Residue swaps in a nanobody designed against YibN

The target was the rhodanese domain of the uncharacterized Escherichia coli protein YibN.

Target sequence: NKEDAVVVDLRQRDDFRKGHIAGSINLLPSEIKANNVGELEKHKDKPVIVVDGSGMQCQEPANALTKAGFAQVFVLKEGVAGWAGENLPLVRGK

Starting nanobody, numbered sequentially along the chain: QVQLQESGGGLVQPGGSLRLSCAASGFTVFFPTDSWVRQAPGEGREWVSDIGWNGGRTYYADSVKGRFTIARDNVKNTLYLLMDSLKSDDTAVYYCARKFPFYAPNGDLIYWGQGTQVTVSS

Predicted structure:
């Protein structure tokens, strides 16, 4: 009954490809605002962790996901930069 | 689905030792912090110890520092708490937890184990 979390990375695709948290779904803020969330749609029952570069621009997209029916939405403190600054693992690629 | 399962609790005399284990399974998202938290009868939860992923940095509550050791085996995906020099005040249910840090008045995303009872009695 405990659902694994899913990570949503808001950064532009080039930045995402250079390094992201493993398993992240890349969604632009404009896509979230338009309720065009792709595969994330099937994970409304999971905790969603929203990340950006520095943690400063996640609140509006996080609010939009809540309005779209995602019950548990969290924001990563200090974004991918903070994650990388703690030497936590990143993956590259498409 | 995710699971955290503690084991190793029991009855022990003052001055004795126990080793608690917490097996984690089903997690696909990386969580940088694992923790032990305890709850004594009639009290709220009390933080005991944290361990970070990289480098294994460890932190302890003053009440257990020098007596308890937190450790993690990444191959077995298992968190440990070595408890030495146990006192009656250490009697509690011990929970492991796995945390993802967040900006929020709502706090961190935390997954909890079911708990294991430790009783220190003379």
């Amino acid at each position: 009954n405990k659902e694994d979390a899913v990570v949503v990375d808001l950064r532009q695709r080039d930045d995402f490809r250079k390094g992201h948290i493993a398993g992240s779904i890349n969604l632009l803020p404009s896509e979230i605002k338009a309720n065009n969330v792709g595969e994330l749609e099937k994970h409304k029952d999971k905790p969603v962790i929203v990340v950006d570069g520095s943690g400063m621009q996640c609140q509006e997209p996080a609010n939009a996901l809540t309005k779209a029916g995602f019950a548990q939405v969290f924001v990563l403190k200090e974004g991918v930069a903070g994650w990388a600054g703690e030497n936590l693992p990143l993956v590259r690629g498409k | 689905q995710v699971q955290l399962q503690e084991s190793g609790g029991g009855l022990v005399q003052p001055g004795g030792s126990l080793r608690l284990s917490c097996a984690a399974s089903g997690f696909t998202v990386f969580f940088p912090t694992d923790s032990w938290v305890r709850q004594a009868p009639g009290e709220g939860r009390e933080w005991v110890s944290d361990i970070g992923w990289n480098g294994g940095r460890t932190y302890y509550a003053d009440s257990v520092k020098g007596r308890f050791t937190i450790a993690r085996d990444n191959v077995k995906n298992t968190l440990y708490l070595l408890m030495d020099s146990l006192k009656s005040d250490d009697t509690a249910v011990y929970y492991c937890a796995r945390k993802f840090p967040f900006y929020a008045p709502n706090g961190d995303l935390i997954y909890w184990g079911q708990g294991t009872q430790v009783t220190v009695s003379s």

All structures and binding outcomes described here came from computation, and none was measured.

The first mutant swapped F to N at position 31, in the binder's CDR1, where the phenylalanine had no consistent contact with the target. The swap was computed to be unfavorable and was dropped. No reliable binding pose emerged. Contacts did not explain the loss, though the ring may have supported the shape of its own loop.

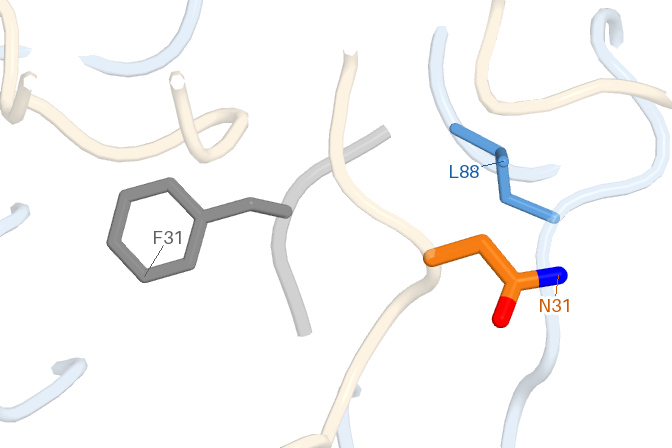
F to N at position 31, overlaid on the parent pose near target L88, with the old side chain gray, the new one orange and target residues blue. Each close-up shows one of several predicted models, with close polar atoms joined by dashes; some don't hold up in repeat predictions, and the text doesn't count them.

In CDR3, L to W at position 109 replaced a leucine that rested against target P47, I49 and F74. This mutant underperformed badly in silico and was discarded. It could not be placed on the target with confidence, perhaps because the indole was too large for that hydrophobic patch.

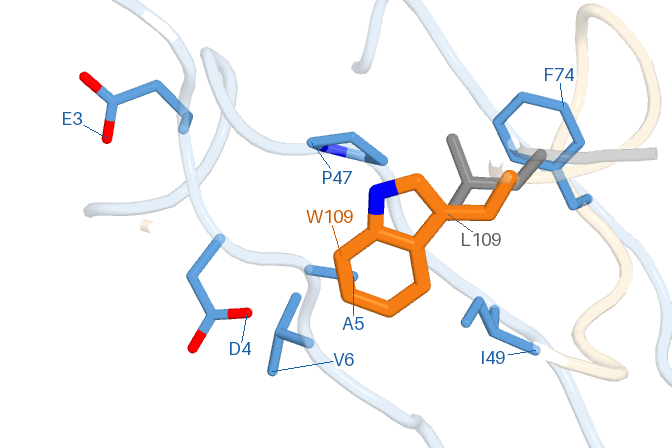
L to W at position 109, overlaid on the parent pose, with target A5, P47, I49 and F74.

F to Y at position 102 added a hydroxyl to a CDR3 ring that touched target I49 and F74. The swap was predicted to be neutral, and the parent sequence, the best design so far, stayed as it was. The tyrosine kept F74 but lost I49, while binder T28 settled against target D4. These small changes may have offset each other.

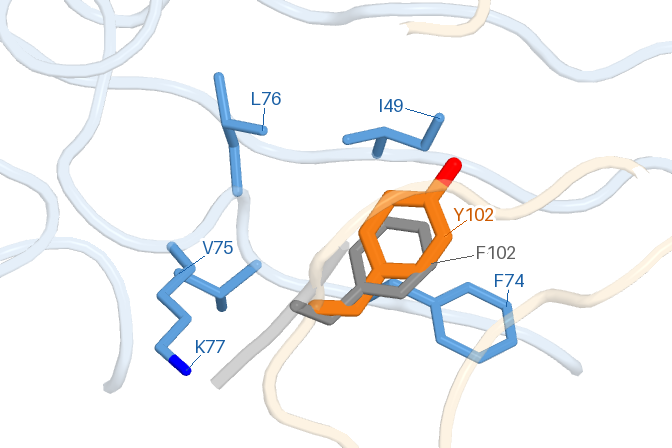
F to Y at position 102, with target I49, F74 and V75.

The next mutant combined two CDR3 swaps, Y to W at position 103 and Y to D at position 111. Y103 had lain against target K77 and shared a backbone hydrogen bond with V75, while Y111 had hydrogen-bonded to the backbone of target E3 and A5. The modelled interface deteriorated sharply, and neither swap was kept. The pose was uncertain. An aspartate near the target's acidic E3 and D4 could have been repelled, but its effect could not be separated from that of the tryptophan.

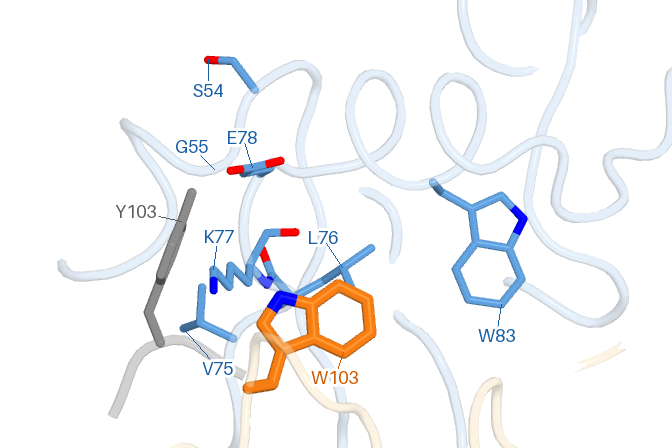
Y to W at position 103, overlaid on the parent pose, with target V75, K77 and E78.

F to Y at position 30 altered the CDR1 ring that sat against target W83 and P89. The mutant was far inferior by the score and was set aside. No dependable pose was found. A plausible reason was the cost of burying a hydroxyl on a largely nonpolar surface.

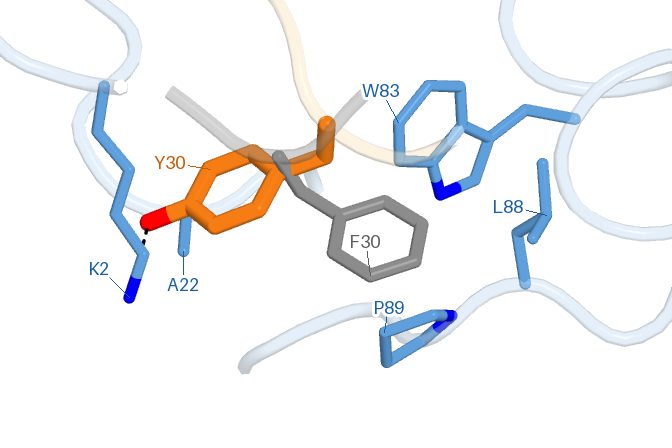
F to Y at position 30, with target W83, L88 and P89.

L to S at position 109 put a small polar residue in place of the leucine on target P47, I49 and F74. It was predicted to be strongly deleterious, so leucine stayed. The binding geometry was again unresolved. Together with the tryptophan result, this suggested that the patch needed a hydrophobic side chain of moderate size.

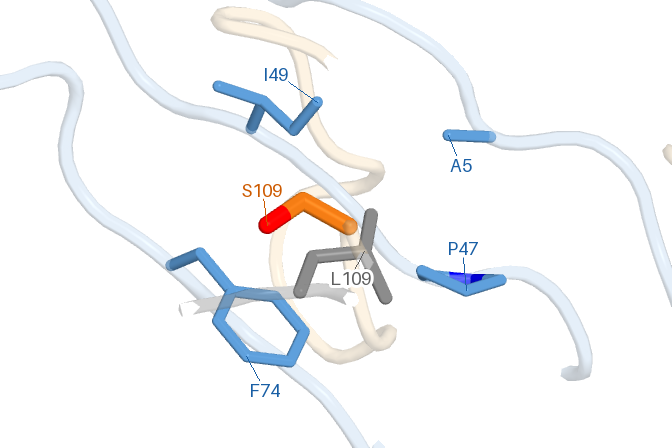
L to S at position 109, overlaid on the parent pose, with target P47, I49 and F74.

F to L at position 30 was then paired with P to L at position 101. F30 had contacted target W83 and P89, whereas P101, in CDR3, only grazed target V75, L76 and K77. The pair was computed to be highly unfavorable and was rejected. With no trustworthy pose, both lost aromatic packing and a loosened CDR3 remained possible causes.

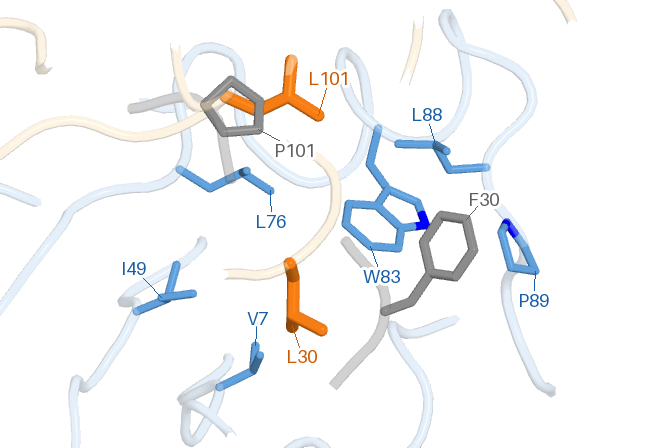
P to L at position 101 and F to L at position 30, with target L76, W83 and P89.

Y to N at position 111 removed the tyrosine that bonded to the backbone of target E3 and A5. The mutant underperformed in silico and was not retained. Its placement was uncertain, but asparagine was probably too short to reach the same backbone groups.

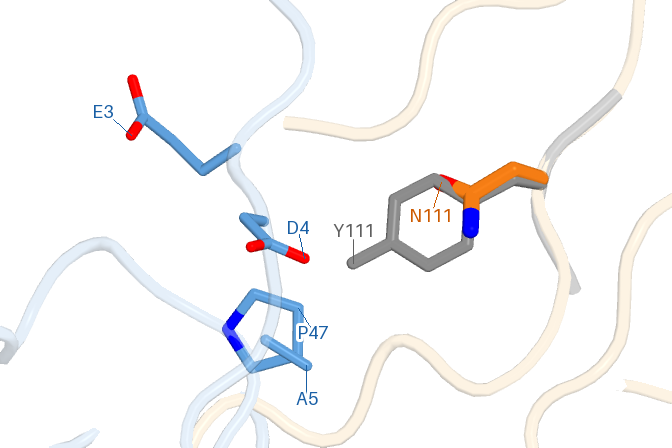
Y to N at position 111, overlaid on the parent pose, with target E3, D4 and A5.

P to L at position 101 was also made alone, at the proline that brushed target V75, L76 and K77. It was predicted to be deleterious, and the parent sequence stood. There was no convincing pose. Since proline touched so little, its value may have lain in restraining the loop. The penalty was smaller than in the double mutant, implying that leucine at position 30 had added harm there.

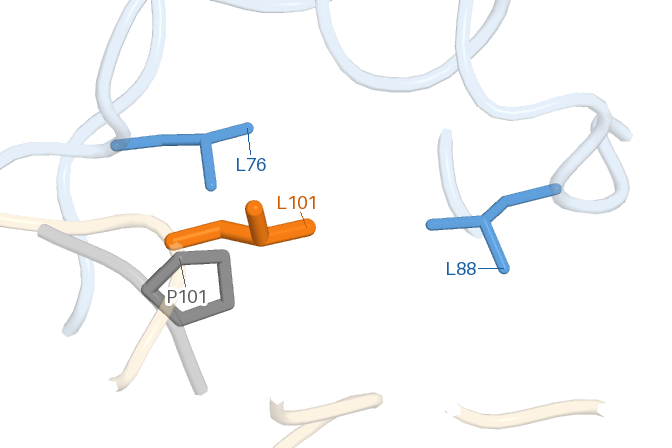
P to L at position 101, with target L76 and L88.

V to K at position 29 introduced a long, charged side chain where a CDR1 valine had touched target A5. The mutant was about level with the parent sequence by the score and was not adopted. The binder shifted, and the lysine hydrogen-bonded to the backbone of target A22. Binder F27 took over the A5 contact and F30 reached target V7 and I49, which may have compensated for the missing valine.

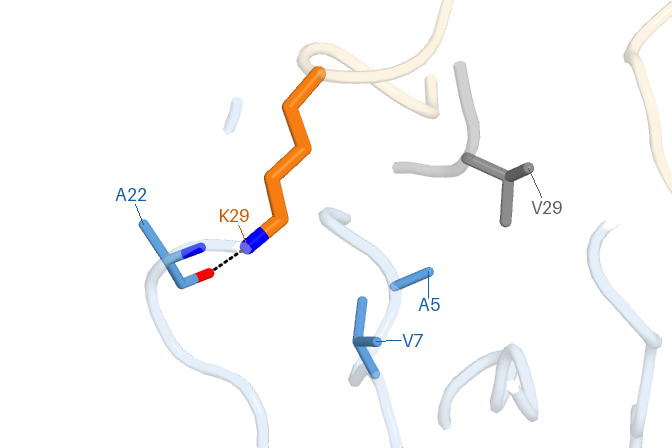
V to K at position 29, with the parent binder overlaid on the new pose beside target A5, V7 and A22.

Two CDR3 neighbors were changed together, F to V at position 102 and Y to E at position 103. F102 had leaned on target I49 and F74, and Y103 had touched target K77 while bonding backbone to backbone with V75. The modelled interface improved greatly, and this mutant became the parent sequence. V102 lay against target F74 and V75. E103 kept the backbone bond and contacted both V75 and K77, and binder T28 gained packing against target D4. Valine may have suited an extended backbone alongside the target strand, and glutamate may have complemented the positive charge of K77. Neither swap was tested alone, so the credit belonged to the pair.

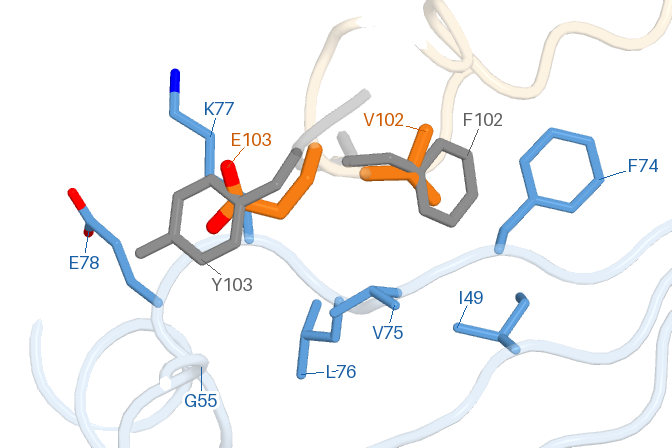
F to V at position 102 and Y to E at position 103, with target I49, F74, V75 and K77.

On this background, V to F at position 29 was combined with E to K at position 103. V29 now touched target A5 and V7, and E103 engaged target V75 and K77. The combination was computed to be very unfavorable and was abandoned. K103 kept the backbone bond to V75 and still touched K77, while F29 met target A5 and I49. The pose moved, bringing binder F27 onto target E3 and P47 and binder F31 onto L88, but pulling framework residue V2 off target K2 and E3. Bulk at position 29, repulsion between the lysines, or both could have been responsible.

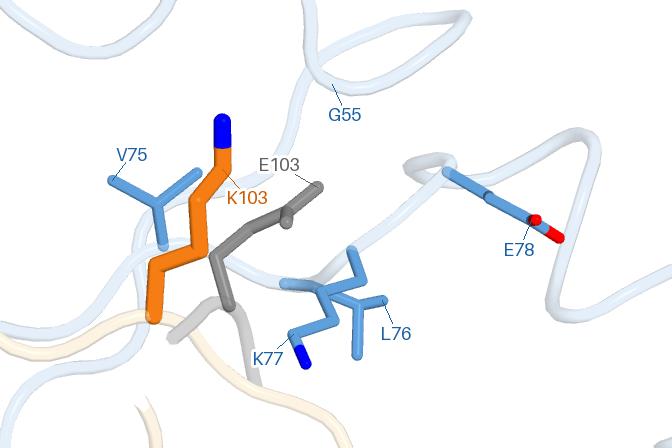
E to K at position 103, with target V75, K77 and E78.

L to Y at position 109 placed a phenol where leucine covered target P47, I49 and F74. The result was inferior by the score, and leucine was retained. The tyrosine made no lasting target contact. Binder P101 gained target L76 and W83, and I110 gained P47, but binder T28 and V29 lost their packing against target D4 and V7, respectively. As with tryptophan and serine, the likely problem was a poorer fit to a patch that suited leucine.

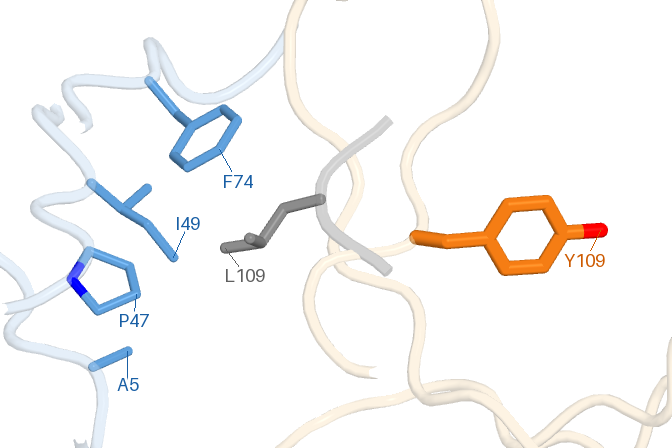
L to Y at position 109, with target P47, I49 and F74.

P to N at position 101 replaced a proline that, in this parent sequence, shared a backbone hydrogen bond with target K77. The mutant underperformed by a wide margin in silico and was dropped. Asparagine preserved the bond, although binder V29 lost target A5. That modest change hardly explained the outcome, but the leucine and asparagine results both fitted a need for proline's rigidity.

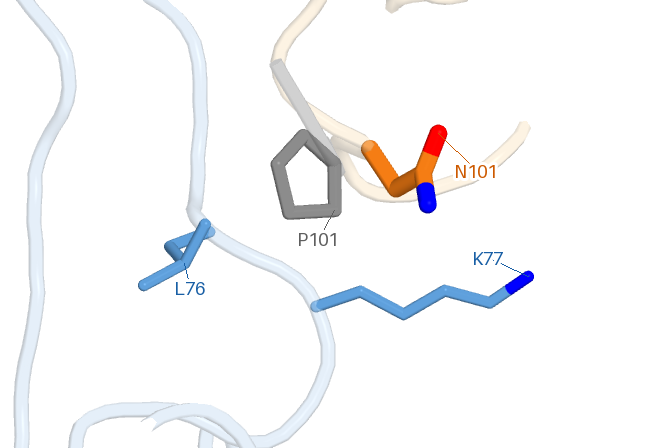
P to N at position 101, with target L76 and K77.

Within CDR1, G to H at position 26 accompanied V to W at position 29. The glycine had made only glancing contact with target D4, and the valine had rested on target A5 and V7. The modelled interface deteriorated severely, so neither swap was carried forward. H26 found no stable partner, and W29 contacted target A5 and I49 in a displaced pose. Binder F30 gained target I49 and L76, but binder V2 lost target K2 and E3, and binder K99 approached the like charge of target K77. The shift resembled that seen with phenylalanine at position 29, although both mutants carried a second swap.

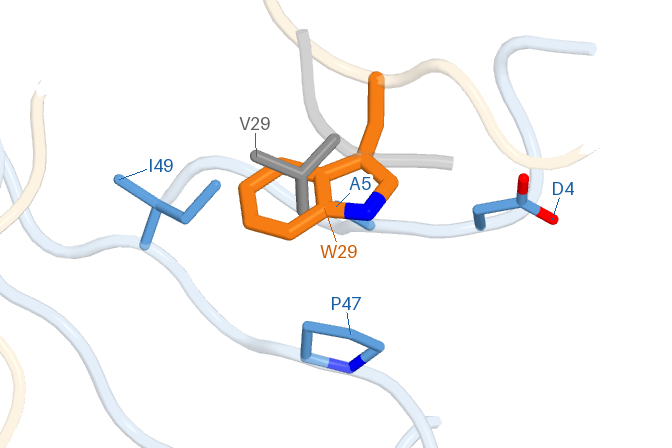
V to W at position 29, with the parent binder overlaid on the new pose beside target D4, A5 and I49.

P to R at position 105 changed a CDR3 residue with no persistent target contact. The swap was predicted to be beneficial and entered the parent sequence. The arginine only skimmed target Q59, while binder Y111 lost its packing against target E3 and its bond to A5. These contacts did not account for the gain. A change in loop flexibility or charge may have contributed.

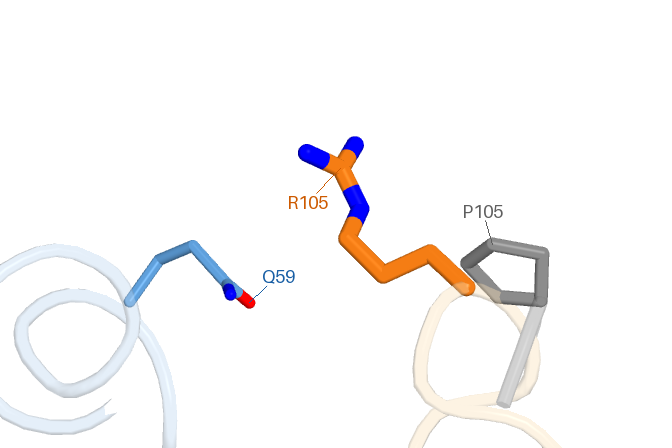
P to R at position 105, with target Q59.

I to V at position 110 shortened a CDR3 side chain that did not regularly touch the target. The effect was computed to be neutral, and isoleucine was kept. Valine likewise stayed out of the interface, which probably explained the tolerance, and binder Y111 regained its packing against target E3.

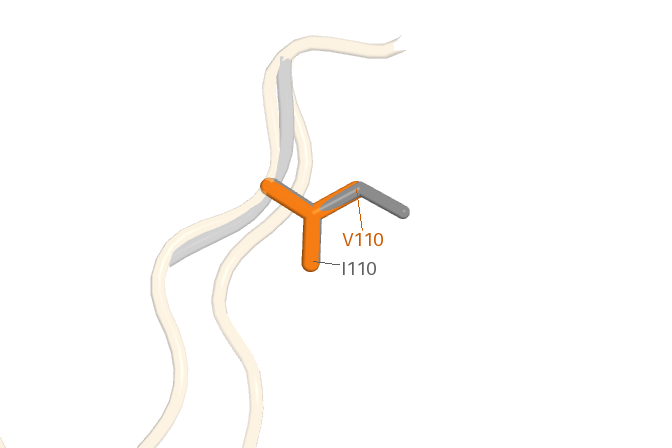
I to V at position 110, with no target residue near enough to draw.

G to R at position 26 added a large side chain where CDR1 lightly touched target D4. The mutant was markedly inferior by the score and was discarded. Arginine also only grazed D4. Binder R105 gained a hydrogen bond to target Q59, but binder V2 lost its backbone bond and packing with target K2. Both mutants that replaced G26 lost these contacts, suggesting that glycine helped the binder's N-terminus lie against the target.

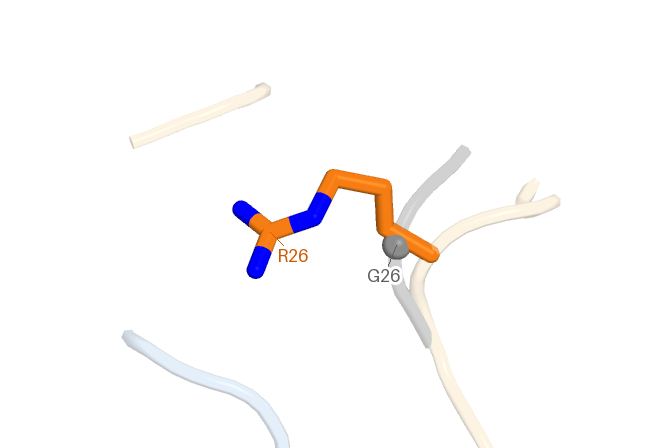
G to R at position 26, with no target residue near enough to draw.

The best design overall carried F to V at position 102, Y to E at position 103 and P to R at position 105. It far outperformed the starting nanobody in silico, and its interface was predicted with confidence.

Final sequence: QVQLQESGGGLVQPGGSLRLSCAASGFTVFFPTDSWVRQAPGEGREWVSDIGWNGGRTYYADSVKGRFTIARDNVKNTLYLLMDSLKSDDTAVYYCARKFPVEARNGDLIYWGQGTQVTVSS

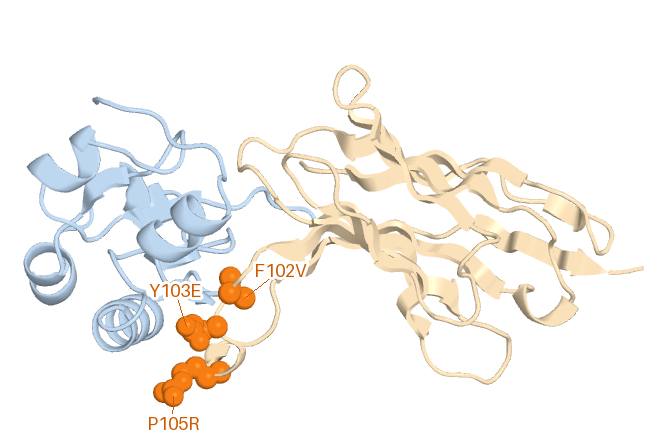
The whole final complex, with the target pale blue, the binder pale orange and the side chains that differ from the start as orange spheres.

Taken together, the predictions favored a binder that covered the target's hydrophobic surface with closely fitted side chains. These included phenylalanine at position 30 against target W83 and P89, and leucine at 109 against target P47, I49 and F74. Binder F100 on target I49, L76 and W83, and binder P32 and W53 around target L88, extended that coverage but were never varied. Along target F74 to K77, the preferred CDR3 had proline at 101 followed by a compact valine and an acidic glutamate, with backbone hydrogen bonds to K77 and V75. Arginine was favored over proline at 105 for unclear reasons. At the target's N-terminal segment, binder Q1, V2, T28 and Y111 supplied hydrogen bonds, and the predictions favored keeping the long tyrosine at 111 and glycine at 26.

The predictions argued against a hydroxyl on the ring at position 30, aromatic or small polar residues at 109, and the loss of proline at 101. Asparagine at 31 was also disfavored, although the original phenylalanine had no steady contact. Large aromatics at 29 and a positive charge at 103 looked worth avoiding too, on the weaker evidence of double mutants.